A binder for this site on endoribonuclease L-PSP from Methanoculleus had to deal with two kinds of chemistry at once. The surface, built from helices and the loops beside them, mixes aromatic and aliphatic side chains with charged ones, most of them acidic. Covering nonpolar groups is generally favorable, but a charge that is stripped of water needs a new partner.

The target, possibly one domain of a larger protein, had this sequence: MSGQIGLDPATGTLLDTVEGEARQAMENPWAVLLEAGLDFSDAVQTRIYLPDLANFETVNAVYAAYFEEPFPVRSTVEISALPRGARVEIEMIARVR

The starting binder was a nanobody of 125 residues: QVQLQESGGGLVQAGGSLRLSCAASGRTISDYIMGWFRQAPGKEREFVATIGAFGGVAYYTDSVKGRFTISRDNAKNTVYLQMNSLKPDDTAVYYCAAVPIGASRGVRADSYYYWGQGTQVTVSS

The predicted pose of the binder on its target:
């Protein structure tokens, strides 16, 4: 799965808050997972890209709500910038069941 | 515990439209993935549409793509299914369903924890 930023698919604009961006970035790839017969429970690896690590706790709280044990392997990477001024990008790798 | 009540079903001619509503109570649906399923007589319950907790991302079964739209209003604790260009094959009892976002495991009926009682949709030729 390629990385996703928190664009509202109806408006094409970023959500107003870091929390909103994170929630939308989690859900934007969701339809692709469902088309493959999968869901978040099939994620085995995730990567979170943050321009500002001060947002880590907020983003982590949103991210964790989408998974139950066993959790995917996660890494968090500080970067200089994301497209469109986004504050978070989330990348997932899922395994076929 | 979430309780779900569908409404808006009825009899409609082919080519017509209906809007189904699913009112939730007991808990807010803001952390739930919501879906619509349907069951025609003598058939297994089949997936129709699902929508993410934020309401921005939806997924549909192929036979309804472009005709049906799922939406949600978290402030009203309600999910909707707008059904346009209805066909006789859409005749079924329509069920609203919910599952917490962390527990979702695809579009199968057994992925959903909570169910409404259903509302009948009948499309005449």
């Amino acid at each position: 799965m390629s990385g996703q930023i928190g664009l509202d698919p109806a408006t094409g604009t970023l959500l107003d808050t870091v929390e909103g961006e994170a929630r939308q970035a989690m859900e934007n790839p969701w339809a692709v997972l469902l088309e493959a017969g999968l869901d978040f429970s099939d994620a085995v690896q995730t990567r979170i890209y943050l321009p500002d690590l001060a947002n880590f706790e907020t983003v982590n709280a949103v991210y964790a709500a989408y998974f139950e044990e066993p959790f995917p392997v996660r890494s968090t990477v500080e970067i200089s910038a994301l497209p469109r001024g986004a504050r978070v990008e989330i990348e997932m790798i899922a395994r076929v069941r | 515990q979430v309780q779900l009540q569908e409404s808006g079903g009825g009899l409609v001619q082919a080519g017509g439209s209906l809007r189904l509503s699913c009112a939730a109570s007991g808990r807010t649906i803001s952390d739930y993935i919501m879906g619509w399923f349907r069951q025609a007589p003598g058939k297994e319950r089949e997936f129709v549409a699902t929508i993410g907790a934020f309401g921005g991302v939806a997924y549909y079964t192929d036979s309804v793509k472009g005709r049906f739209t799922i939406s949600r209003d978290n402030a009203k604790n309600t999910v909707y299914l707008q059904m346009n260009s209805l066909k006789p094959d859409d005749t079924a009892v329509y069920y609203c369903a919910a599952v917490p976002i962390g527990a979702s495991r695809g579009v199968r009926a057994d992925s959903y924890y909570y169910w409404g009682q259903g509302t009948q949709v009948t499309v005449s030729s």

Residues are numbered sequentially along each chain, without an antibody numbering scheme. Binding was never measured; every structure and outcome described here came from computational prediction.

In the starting model, the nanobody's Ile33 (CDR1) and Thr50 (CDR2) rested on the target's Trp30. The rest of CDR2 followed the target helix from Arg23 to Glu35, while CDR3 reached Leu34, Asp39, Ser41, Ala65 and Tyr66. Each trial altered the working design, the best one so far, and was judged against it.

The first trial changed isoleucine 51 to tyrosine in CDR2, where the isoleucine only grazed the target's Trp30. Predicted affinity was essentially unchanged, and the substitution was not kept. The tyrosine made equally little contact, so its larger ring apparently added nothing to the interface.

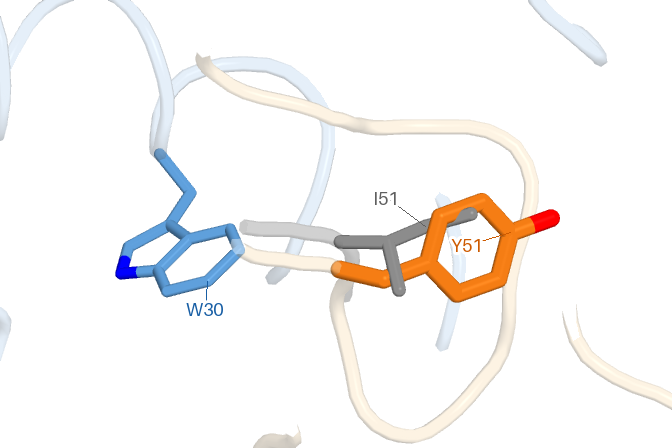
Isoleucine 51 to tyrosine, with the old side chain in gray, the new one in orange and the target's Trp30 in blue. Each close-up shows one of several predicted models, with close polar atoms joined by dashes; the text follows the consensus of the predictions, so the two can differ.

The second trial combined isoleucine 51 to lysine with tyrosine 59 to glycine, both in CDR2. Unlike the marginal Ile51, Tyr59 lay against the target's Leu34 and Glu35 and hydrogen-bonded to the glutamate. The pair was predicted to weaken binding greatly. No reliable model of the complex emerged, and either the new charge or the missing ring could have been responsible.

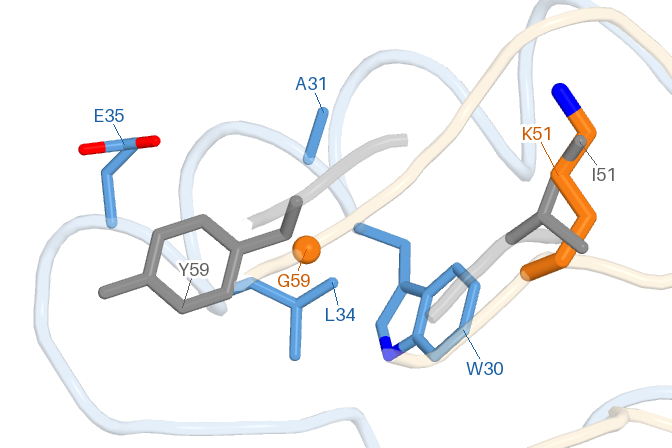
Isoleucine 51 to lysine and tyrosine 59 to glycine, with the target's Trp30, Ala31, Leu34 and Glu35.

In CDR3, the next trial changed alanine 103 to proline, at a position that merely brushed the target's Glu68. This design came out far behind in the prediction and could not be placed on the target with confidence. Proline restricts the backbone, and it may have distorted a stretch in which the neighboring Gly102 and Ser104 both formed hydrogen bonds to the target.

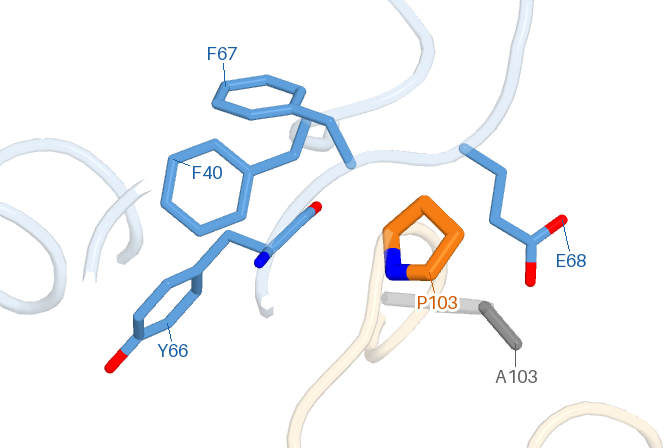
Alanine 103 to proline, near the target's Phe40, Tyr66, Phe67 and Glu68.

Isoleucine 51 to arginine then altered the residue at the edge of the target's Trp30, with no accompanying change. The variant was predicted to bind worse, and its binding mode was uncertain. This position usually faces a nanobody's core, which might explain why uncharged tyrosine was tolerated while both designs with a positive charge here fell behind.

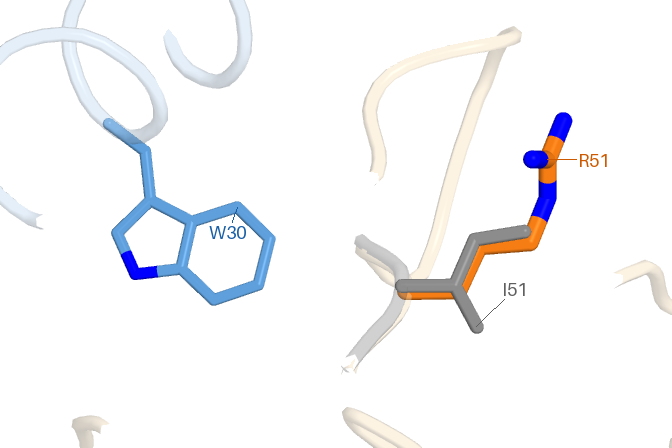
Isoleucine 51 to arginine, beside the target's Trp30.

The fifth trial changed glycine 106 to alanine in CDR3, where the backbone formed a hydrogen bond with the target's Asp39. Predicted affinity was lower, and no dependable pose was found. Even a methyl group may have crowded the site or disfavored a backbone shape that glycine adopts easily.

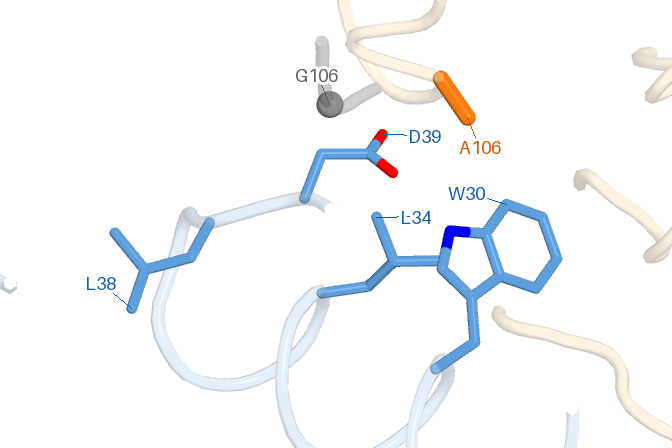
Glycine 106 to alanine, with the target's Trp30, Leu34, Leu38 and Asp39.

Glycine 106 to lysine put a long, positive side chain on the same backbone link to the target's Asp39. It scored below the working design in the prediction, with no trustworthy pose. The nearby acid evidently offered no rescue, and the alanine and lysine results together suggested that this position needed glycine's small size or flexibility.

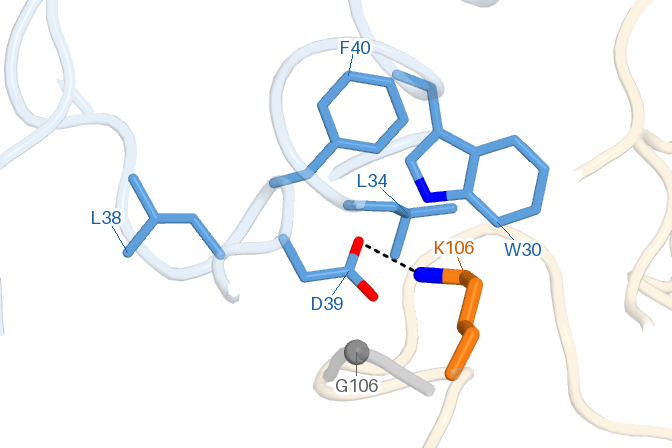
Glycine 106 to lysine, with the target's Trp30, Leu34, Asp39 and Phe40.

Tyrosine 59 to phenylalanine removed the hydroxyl from the CDR2 residue that covered the target's Leu34 and hydrogen-bonded to Glu35. The prediction placed the two designs about level, and tyrosine stayed. Phenylalanine still lay against both target residues without the hydrogen bond, which implied that the bond contributed little.

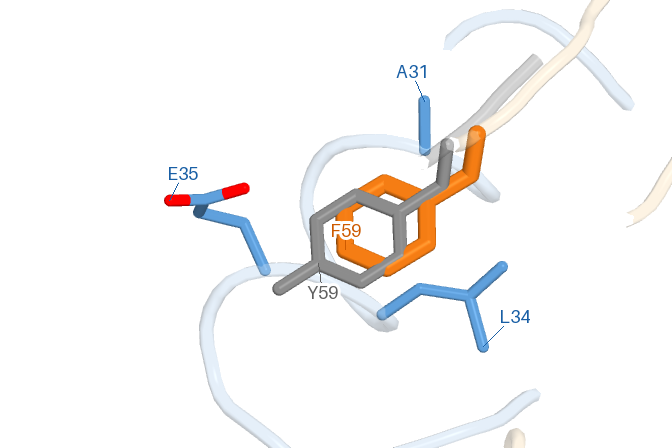
Tyrosine 59 to phenylalanine, against the target's Ala31, Leu34 and Glu35.

The eighth trial changed serine 104 to threonine, at another CDR3 residue hydrogen-bonded to the target's Asp39. This substitution was predicted to weaken binding and left the pose in doubt. Threonine retains a hydroxyl, but its branched side chain may not have fitted in the orientation that the bond required.

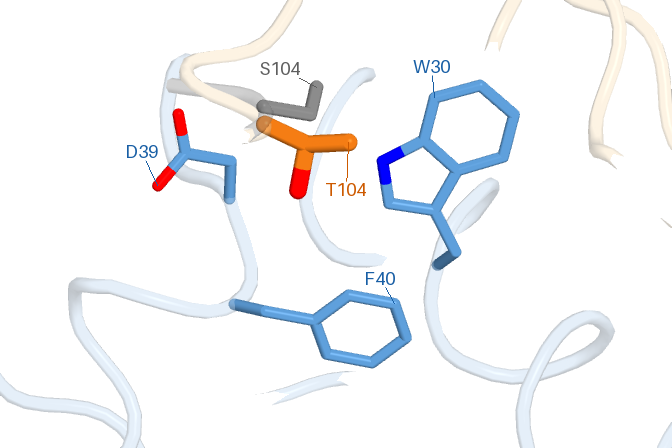
Serine 104 to threonine, near the target's Trp30, Asp39 and Phe40.

Serine 104 to glycine instead deleted the side chain of that partner of the target's Asp39. The variant came out behind in the prediction, again without a reliable complex. Since both a larger and a smaller residue did worse, serine probably offered a useful hydroxyl in a space with little room to spare.

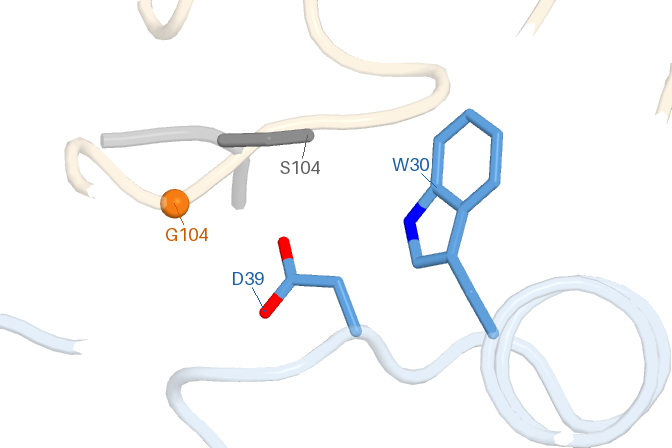
Serine 104 to glycine, with the target's Trp30 and Asp39.

The tenth trial changed glycine 56 to arginine in CDR2, where the glycine made only glancing contact with the target's Pro9 and Gln24. Predicted affinity was higher, and the variant became the working design. Arg56 lay along both residues and formed a salt bridge with the target's Asp8. The likely benefit was reach, since a long side chain could cover unused surface and deliver its charge to an acidic loop residue. Elsewhere, the binder's Tyr59 gained contact with the target's Ala31, although the binder's Arg108 came near the like-charged Arg97 of the target.

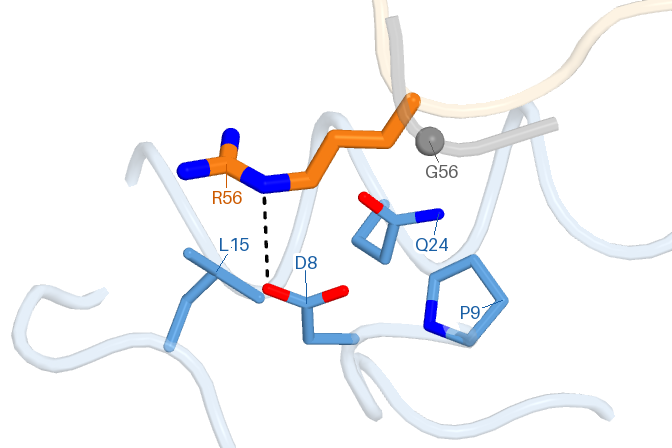
Glycine 56 to arginine, with the target's Asp8, Pro9, Leu15 and Gln24.

With Arg56 in place, valine 57 to isoleucine enlarged the adjacent CDR2 residue, which now rested on the target's Glu27. Predicted binding hardly moved, so valine was retained. Isoleucine touched the target's Asn28 and Trp30 as well as Glu27, but the broader contact brought no evident advantage.

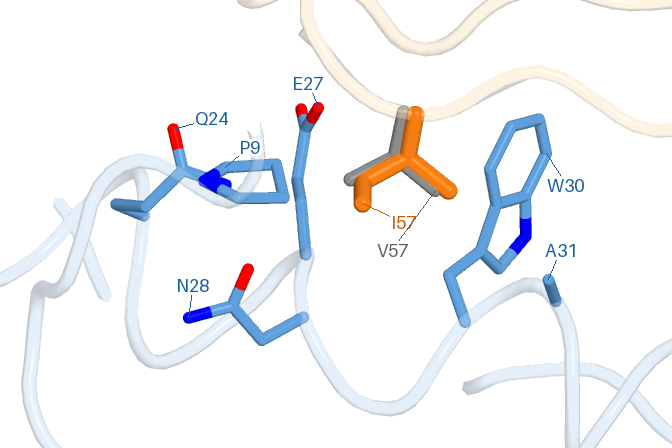
Valine 57 to isoleucine, near the target's Glu27, Asn28, Trp30 and Ala31.

The next trial paired arginine 105 to leucine with glycine 106 to aspartate in CDR3. Arg105 lay against the target's Ser41, and Gly106 supplied its backbone bond to Asp39. The design was predicted to bind far worse and had no credible pose. The pair removed a positive charge and added a negative one beside an acidic residue, while replacing a glycine that had already proved sensitive. Any of these effects could have contributed, and the trial did not separate them.

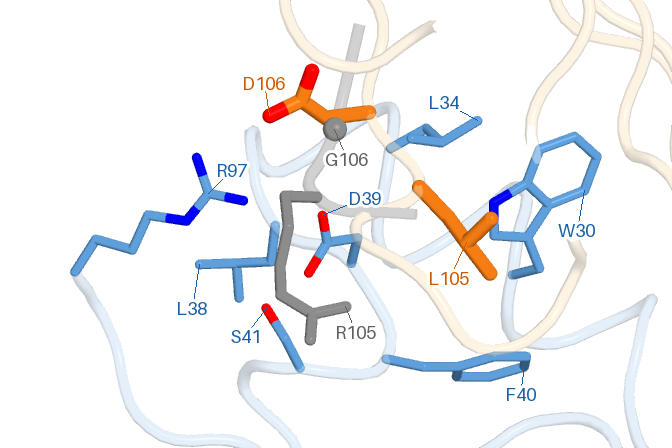
Arginine 105 to leucine and glycine 106 to aspartate, with the target's Leu34, Asp39, Ser41 and Arg97.

Isoleucine 33 to valine shortened the CDR1 side chain that sat on the target's Trp30. The substitution was predicted to strengthen binding and joined Arg56 in the working design. Valine kept the tryptophan contact, while the binder's Asp31 gained a salt bridge to the target's Arg23 and the binder's Ile101 reached the target's Phe40. The smaller residue may have let the two surfaces settle together more closely.

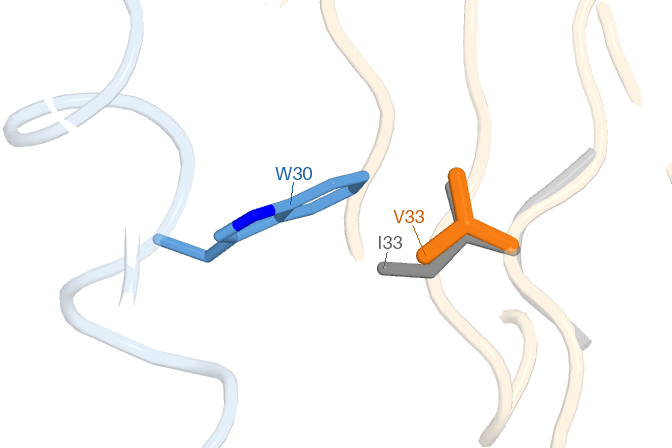
Isoleucine 33 to valine, against the target's Trp30.

The fourteenth trial changed phenylalanine 54 to glutamine in CDR2. The ring covered the target's Leu15, Gly20, Arg23 and Gln24, and its backbone hydrogen-bonded to Glu27. The variant scored about even with the working design in the prediction and was not adopted. Gln54 kept the backbone bond and lay against Arg23 and Glu27, while the binder's Arg56 gained a hydrogen bond to Gln24. The binder's Asp31 lost its salt bridge, however, and packing shifted at Val57 and Tyr59. Gains and losses appeared to cancel.

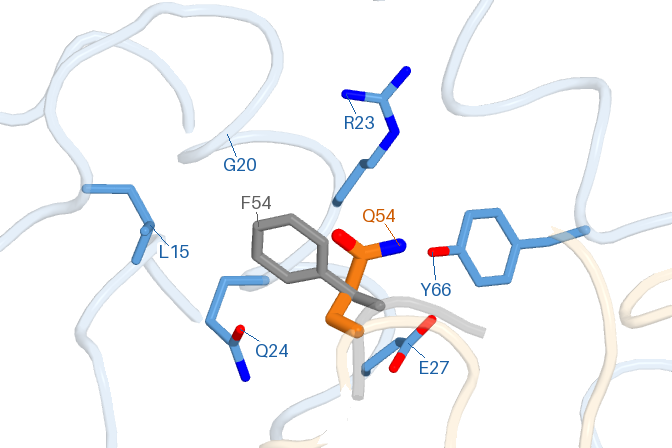
Phenylalanine 54 to glutamine, with the target's Leu15, Gly20, Arg23, Gln24 and Glu27.

Glycine 52 to isoleucine was then tried together with phenylalanine 54 to glutamine. Gly52, also in CDR2, scarcely reached the target's Glu27 and Trp30, while Phe54 made the contacts just described. The pair came out ahead in the prediction, and both substitutions entered the working design. Ile52 fitted against the target's Glu27, Trp30 and Phe40, and Gln54 and Arg56 behaved as in the preceding trial. The binder gave up the Asp31 salt bridge and the backbone bond from Ala53 to the target's Glu27. Because glutamine alone had been neutral, the gain probably came from isoleucine filling a gap beside the aromatic residues, although it was never tested without Gln54.

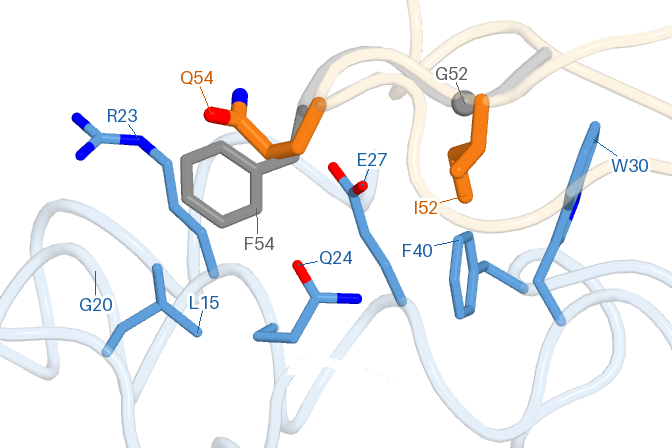
Glycine 52 to isoleucine and phenylalanine 54 to glutamine, with the target's Arg23, Gln24, Glu27, Trp30 and Phe40.

Glycine 55 to proline altered the CDR2 residue between Gln54 and Arg56, which had only slight contact with the target's Glu27. Predicted affinity was much lower, and the substitution was discarded. Proline met the target's Leu15 and Gln24, and some contacts appeared elsewhere, but the binder lost those from Arg56 to Gln24 (the hydrogen bond), Val57 to Ala31 and Ile101 to Phe40. The rigid ring probably reshaped the turn and shifted the binder's seating.

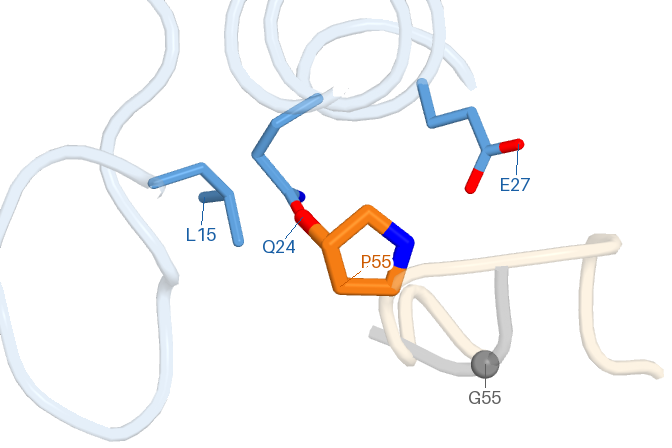
Glycine 55 to proline, with the old binder laid onto the new pose, near the target's Leu15, Gln24 and Glu27.

The best design overall carried Val33, Ile52, Gln54 and Arg56. It was predicted to bind far better than the starting nanobody, and its interface was modelled with confidence.

Its sequence was: QVQLQESGGGLVQAGGSLRLSCAASGRTISDYVMGWFRQAPGKEREFVATIIAQGRVAYYTDSVKGRFTISRDNAKNTVYLQMNSLKPDDTAVYYCAAVPIGASRGVRADSYYYWGQGTQVTVSS

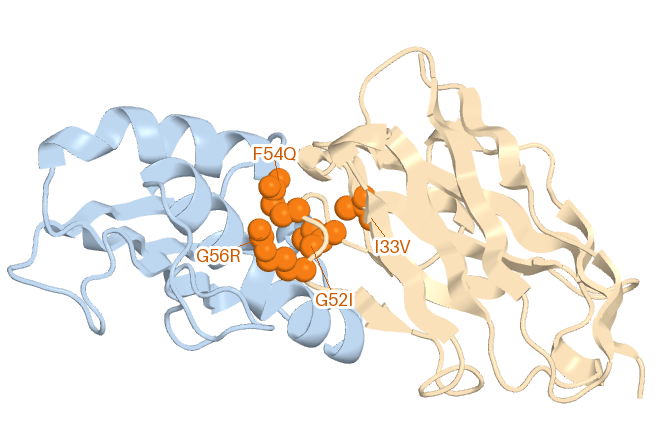
The whole final complex, with the target in pale blue, the binder in pale orange and the side chains that differ from the start as orange spheres.

Taken together, the predictions favored closely fitted aliphatic side chains around the target's Trp30 and Phe40: valine at binder position 33 and isoleucine at 52, alongside Thr50 and Ile101. At the edge of the site they favored a long, positive residue at 56, able to reach the target's Asp8. Either tyrosine or phenylalanine served at 59, over the target's Leu34 and Glu35. Position 57 accepted valine or isoleucine, and 54 accepted phenylalanine or glutamine, both of which kept the backbone bond to the target's Glu27.

The target's Asp39 was best met by the binder's small Ser104 and Gly106, and every replacement tried at either was predicted to cost affinity. Between them, Arg105 paired with the target's Glu68 in the final model, although its contribution was never isolated. The predictions argued against a positive charge at 51, a negative substitution in the CDR3 stretch facing Asp39 as tested, and proline at 55 or 103, where residues with little direct contact probably helped to shape the binding loops.